# Loop replacements in a nanobody against a HicA family toxin

The target was a type II toxin-antitoxin system HicA family toxin from an unclassified Dyadobacter.

Target sequence: MIVPSDLTGKELLKLCSRHFGYEKTRQVGSHIRATTTINGQHHITIPDHKPIKTNTLRGIVKDIAEHFGKDPKYISEVLFG

Starting nanobody, numbered sequentially along the chain: QVQLQESGGGLVQAGGSLRLSCAASGRLESDYGLGWFRQAPGKEREFVATVLLIIDLPVYADFVKGRFTLSRDNAKNMVYLQMNSLKPEDTAVYYCGALPVSRLSEGGITADYWGQGTQVTVSS

Predicted complex (target, then binder):
Amino acid sequence: MIVPSDLTGKELLKLCSRHFGYEKTRQVGSHIRATTTINGQHHITIPDHKPIKTNTLRGIVKDIAEHFGKDPKYISEVLFG
Amino acid sequence: QVQLQESGGGLVQAGGSLRLSCAASGRLESDYGLGWFRQAPGKEREFVATVLLIIDLPVYADFVKGRFTLSRDNAKNMVYLQMNSLKPEDTAVYYCGALPVSRLSEGGITADYWGQGTQVTVSS
Repeated sequence: MIVPSDLTGKELLKLCSRHFGYEKTRQVGSHIRATTTINGQHHITIPDHKPIKTNTLRGIVKDIAEHFGKDPKYISEVLFG
Repeated sequence: QVQLQESGGGLVQAGGSLRLSCAASGRLESDYGLGWFRQAPGKEREFVATVLLIIDLPVYADFVKGRFTLSRDNAKNMVYLQMNSLKPEDTAVYYCGALPVSRLSEGGITADYWGQGTQVTVSS
């Protein structure tokens, strides 16, 4: 799937919150833990980097897609499209 | 700007079925959920079911346990709640509500738009 190469961790958090209801629950060092209760409880970890490495970003998108039962390509289009 | 109008409530015996309808007029942003909440006498309003508009995904409260099915007619801007295997504890005023997805995850029961409510009464 195609993901942005210049996205920051904080920008990803905003997108995940807006579209899928993830909210920051804590931060440990450079790692943001965010949780949604939509479609069940699910946690993701977002590196607070400027930018996020693209392979890490693809992994987060796949994790979100699995939780919502959607194709990762569709989730990436919702988030970045 | 957005108006919601419910219909389909009534009196039904335990084990019976009802179908609630919600007509939405106006335009909701794609980051909204549109669905159903309920409030029994003396209790707080609680989430029942909503569709996440951006990904067309119905989500349900745990107590629903497959008894209720949410569906959508995009052409008519309608959302339906098919309620089967009704129990006396399902007795409540049912509200159609529309709220941002982010507020739903925060456990929010505050919607930007509410309908007037429709009474569902399930007798034993």

None of these binders was made or assayed, so every structure and binding effect is a prediction.

## The CDR2 and CDR3 contacts

I54S, V101Y and S102Y together probably impaired binding severely, according to the prediction. In the starting nanobody, I54 lay against target V78 and made a backbone hydrogen bond to target Y74. Binder V101 rested on target F20, while binder S102 only grazed the surface. The variant could not be placed reliably. Lost nonpolar contact or crowding by the tyrosines might have been responsible, and the starting design remained the incumbent.

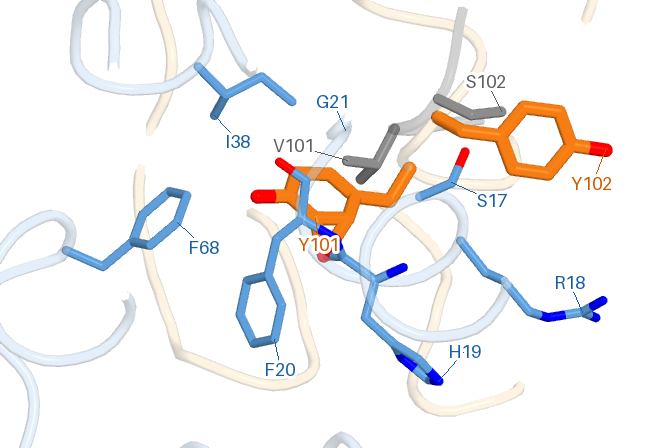
V101Y and S102Y near target S17, R18, F20 and G21, with old side chains gray, new ones orange and target residues blue. Here and below, any dashes link polar atoms that lie close in one sampled model; a bond that most other predictions lack is treated as absent in the text.

The predicted effect of I55Y and S105Q, judged against the incumbent, was a large reduction in binding. Binder I55 in CDR2 sat among target F20, F68, K70 and Y74, with a backbone hydrogen bond to K70. Binder S105 in CDR3 fitted against target G21 and I38 and hydrogen-bonded to G21, T36 and T37. No dependable complex emerged, perhaps because larger side chains did not fit these close quarters. Neither was kept.

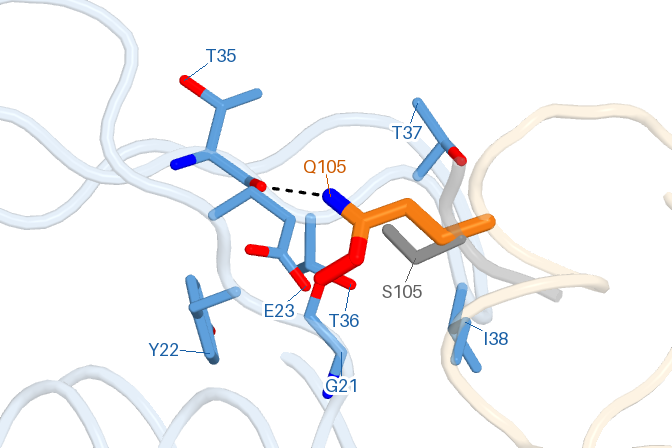
S105Q beside target G21, T36, T37 and I38.

The next variant carried S102R and S105A, and its predicted affinity improved. Binder A105 gave up the serine's side-chain hydrogen bonds but retained the contacts with target G21 and I38 and the backbone bond to T37, suggesting that the hydroxyl was dispensable. Binder R102 only brushed target S17, R18 and E23. The contacts did not clearly explain the gain, and both replacements entered the incumbent.

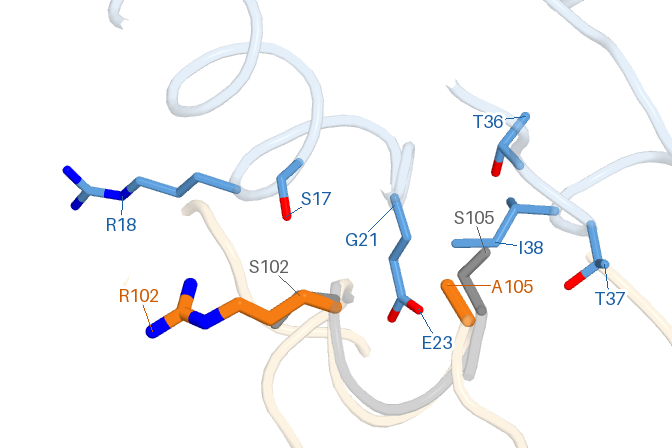
S105A and S102R near target S17, G21, E23, T37 and I38.

## The charged contacts and the hydrophobic patch

D31A, I55A and E106H were likely to weaken binding greatly, as modelled. Binder D31 in CDR1 had formed a salt bridge with target R18, whereas binder E106 sat near the like charge of target E23. Alanines would remove that bridge and most of the bulk that I55 set against target F20 and F68. Any relief from histidine at 106 could not be judged, since the variant had no credible placement. It was dropped.

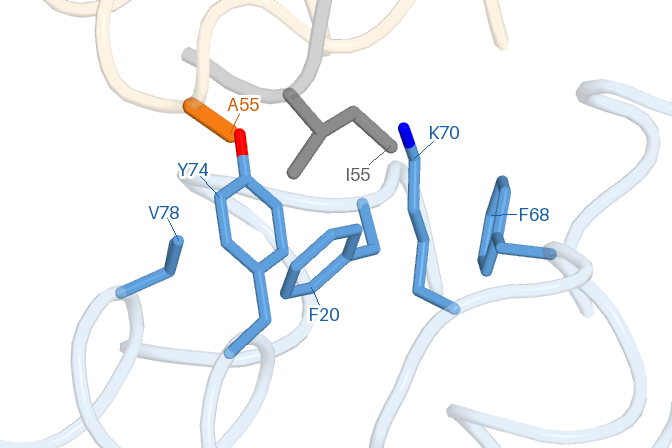
I55A among target F20, F68, K70, Y74 and V78.

For D31Q with I55W, the computed effect was a steep reduction in binding. Glutamine could not supply the negative charge that had paired with target R18, and tryptophan may have been too large for the space among target F20, F68, K70 and Y74. With no trustworthy complex to inspect, both explanations remained possible. The incumbent stood.

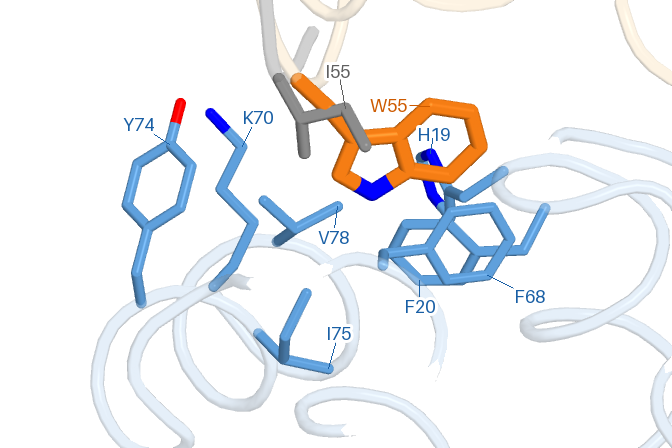
I55W, overlaid on the incumbent's pose, among target F20, F68, K70 and Y74.

E29P and E106L came next, and modelled affinity rose. Binder position 29 had no steady target contact before or after. At 106, leucine lay against target E23 without the glutamate's like charge, and binder V101 and L104 picked up contacts with target I38. Relief of repulsion was a plausible cause, though proline might also have stiffened CDR1. Both were carried forward.

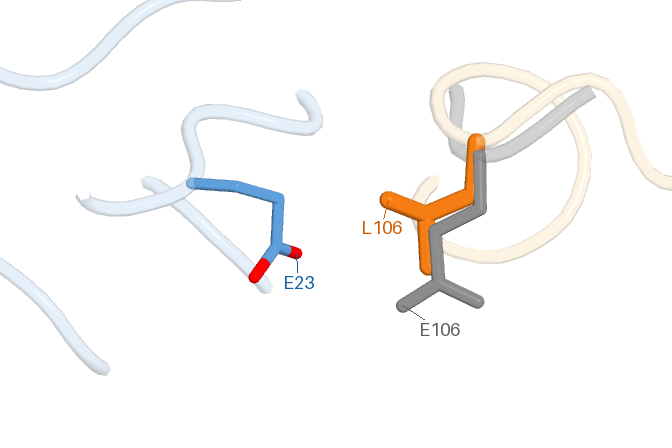
E106L next to target E23.

## Loop positions in and around the interface

G33A with R103L probably made no difference to predicted binding. Neither binder position, in CDR1 and CDR3 respectively, touched the target consistently with either side chain. Binder L104 lost its contact with target I38 at no evident cost. The pair was not adopted.

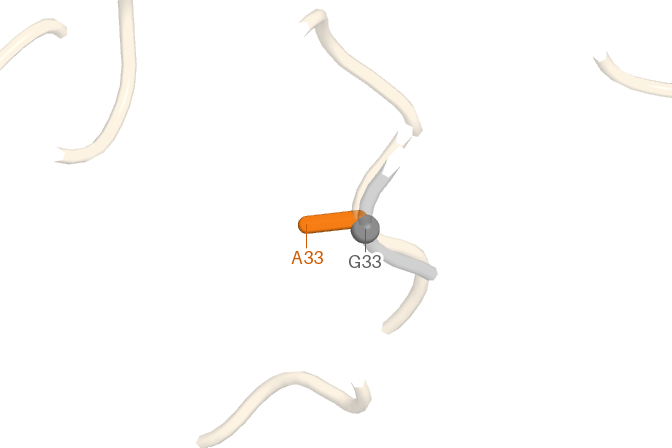
G33A, with no target residue close enough to be drawn.

Relative to the incumbent, the expected effect of I55V and R102K was a large loss of binding. Valine, one carbon smaller, still reached target F20 and Y74 and kept the backbone bond to K70, but lost the side-chain contacts with F68 and K70. In the incumbent, binder R102 by now hydrogen-bonded to target S17 and formed a salt bridge with E23. Lysine touched E23 but made neither interaction, and binder L104 slipped off target I38. Even conservative replacements thus thinned two parts of the interface, and both were discarded.

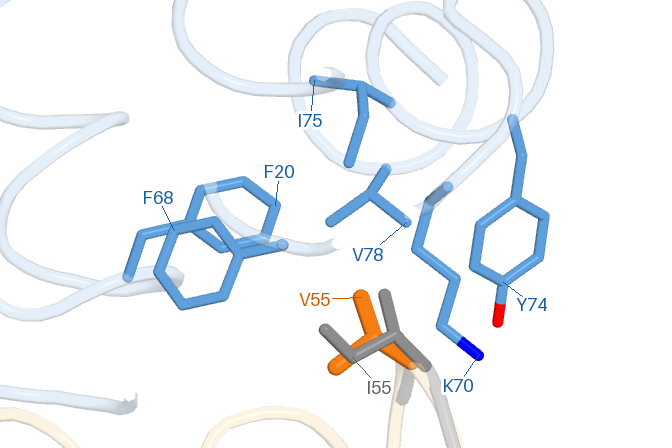
I55V among target F20, F68, K70 and Y74.

G108S and T110D were entered together, and computed affinity was maintained. These CDR3 positions made no lasting contact with the target, and the new polar side chains added none, consistent with the flat result. The incumbent was unchanged.

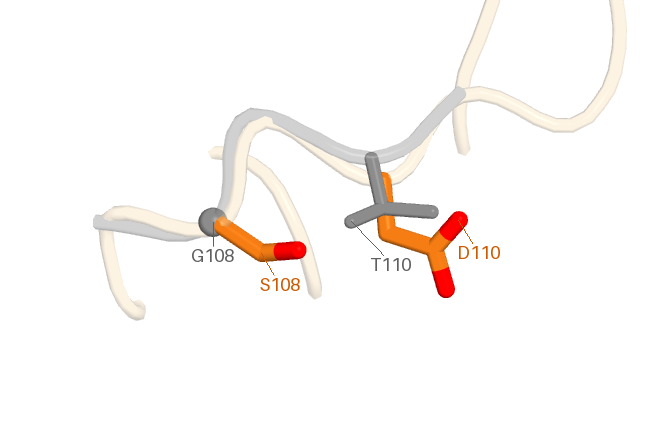
G108S and T110D, with no target residue within drawing range.

L52I and D56S in CDR2 were predicted to leave binding about the same. Isoleucine rested against target I38 as leucine had, so either branched hydrocarbon appeared to serve. Binder position 56 only skimmed target K70 as aspartate or serine, suggesting that its charge contributed little. Neither was retained.

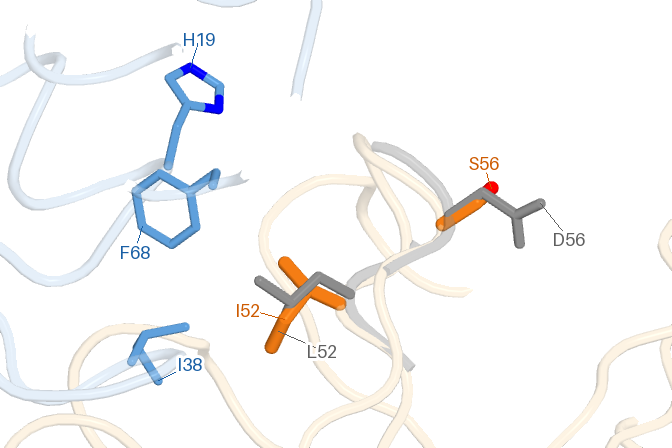
L52I and D56S, shown with target H19, I38 and F68.

## CDR1 and CDR3

The modelled effect of D31Y and V101T was a sharp reduction in binding. Binder D31 had lain against target R18, and binder V101 against target F20 and I38. Threonine resembles valine in shape but would bring a hydroxyl to that nonpolar surface, while tyrosine would exchange a small acid for a bulky ring. The variant found no convincing position on the target, so the cause stayed unresolved and the incumbent held.

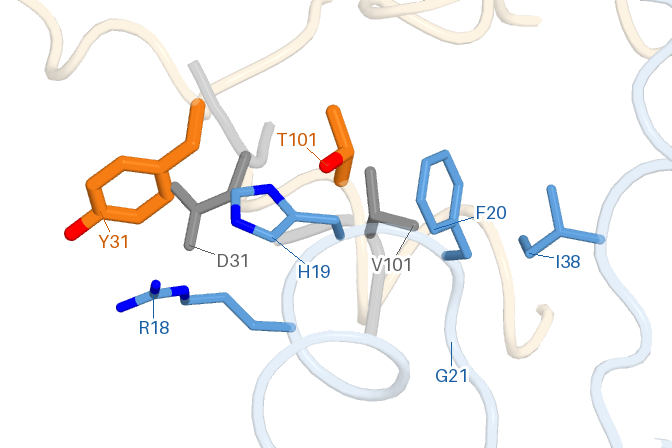
V101T and D31Y, overlaid on the incumbent's pose, near target R18, H19, F20 and I38.

G33A, G108S and T110D were then combined, and predicted affinity improved. All three had appeared in neutral variants, and none made steady target contact here either. Replacing glycines can restrict loop motion, but that was conjecture, as the contacts offered no explanation. This variant became the incumbent.

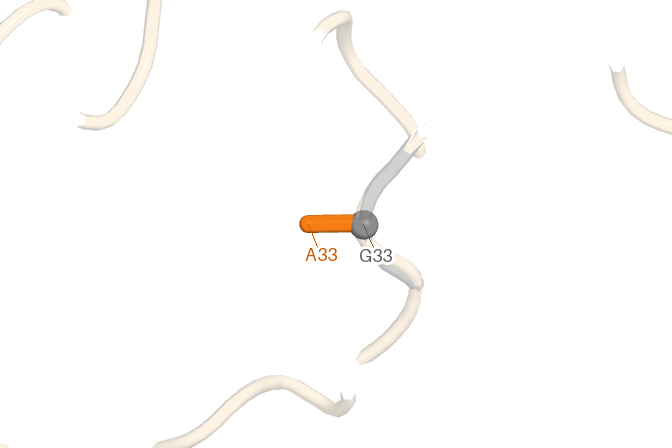
G33A, with no target residue near enough to appear.

## The F68 patch and the surface around E23 and I38

I55V with L57E probably damaged binding badly, by the calculation. Binder I55 covered target F20, F68 and K70, and binder L57 lay alongside on target N39, F68 and K70. The replacements would shrink one nonpolar side chain and put a charge beside the F68 ring, a cost that pairing with K70 might not repay. No reliable complex formed, and the pair was set aside.

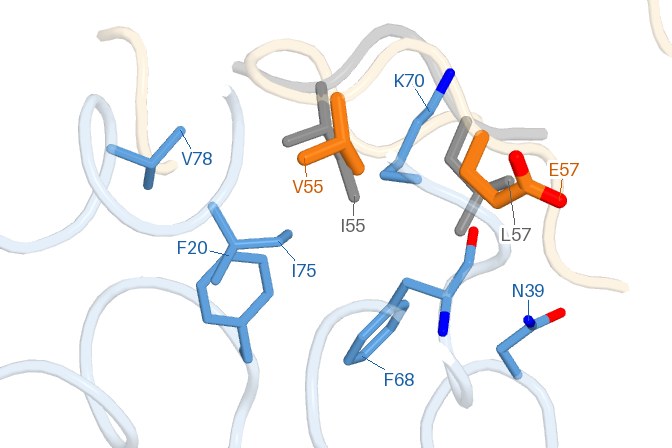
I55V and L57E near target F20, N39, F68 and K70.

Against the incumbent, the computed effect of D56E and R102M was a reduction in binding. Binder E56 remained at the fringe of target K70, like the aspartate. Binder M102 lay against target S17 and R18 but lacked arginine's hydrogen bond to S17 and salt bridge with E23, and binder L104 again left target I38. The missing polar interactions were the likeliest cause, although R102M was not examined alone. Neither replacement was kept.

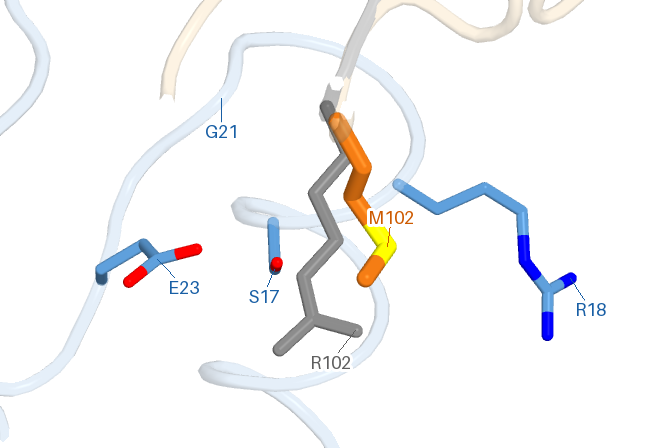
R102M near target S17, R18, G21 and E23.

I55M, L57W and L106R were introduced together, and expected affinity worsened greatly. Methionine and tryptophan would reshape the branched pair that fitted against target F68 and K70. Arginine at 106 might have paired with target E23, but binder R102 already did so. The complex was too uncertain to distinguish poor fit from crowded charges, and the incumbent stayed.

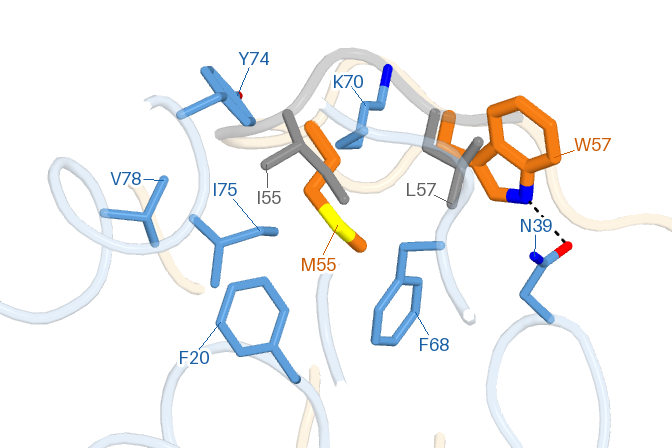
I55M and L57W among target F20, N39, F68 and K70.

L52P, L104Y and L106T were predicted to impair binding heavily. Binder L52 and L104 had both met target I38, and binder L106 had met target E23. Proline could have distorted the start of CDR2, tyrosine could have crowded I38, and threonine offered less reach. The variant had no well-supported placement in which to check these ideas, and it was not taken forward.

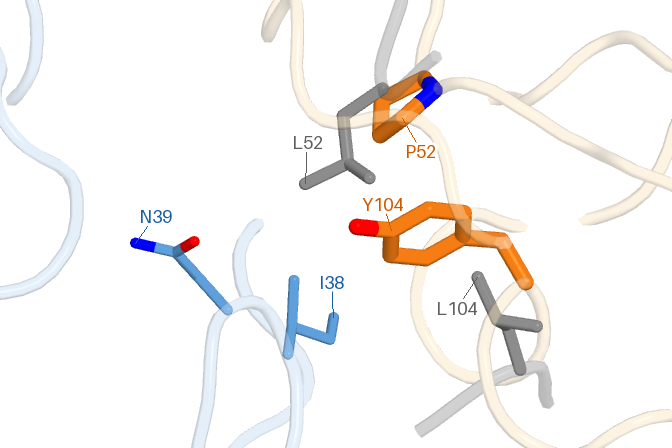
L104Y and L52P near target I38 and N39.

## The resulting complex

The best design carried E29P, G33A, S102R, S105A, E106L, G108S and T110D. Its predicted binding was far better than that of the starting nanobody, and its interface was modelled with confidence.

Final sequence: QVQLQESGGGLVQAGGSLRLSCAASGRLPSDYALGWFRQAPGKEREFVATVLLIIDLPVYADFVKGRFTLSRDNAKNMVYLQMNSLKPEDTAVYYCGALPVRRLALGSIDADYWGQGTQVTVSS

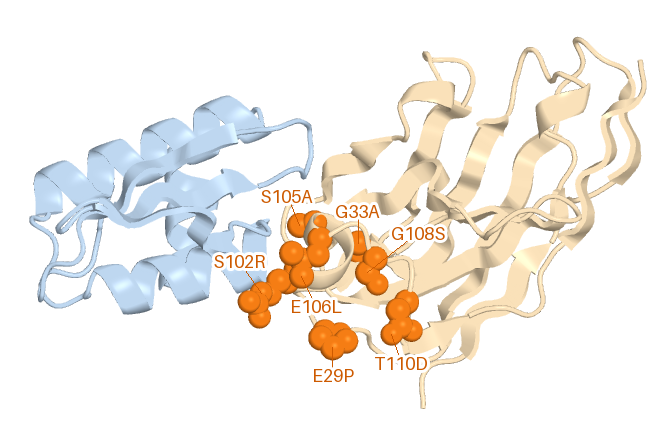
The whole final complex, with the target pale blue, the binder pale orange and the side chains that differ from the start as orange spheres.

## What the target favored

The predictions favored branched nonpolar side chains across the interface. Binder I55 and L57 covered the patch around target F68 and K70, with I55 also reaching F20. Binder I54 met target V78 and binder V59 met target N39. Target I38 was surrounded by binder V101, L104, A105 and L52, where isoleucine also served.

At the polar edges, the models favored binder D31 opposite target R18 and arginine at 102 against target S17 and E23. They also favored a small residue at 105, with its backbone bonded to target T37, and leucine at 106 in place of an acid facing target E23.

The changes to avoid, on these predictions, were resizing I55, putting charge or bulk at 57, making 101 polar or aromatic, and giving up D31 or R102. Every variant that altered I55 fared far worse, but each carried other replacements too, so this warning, like the others, rested on combined changes.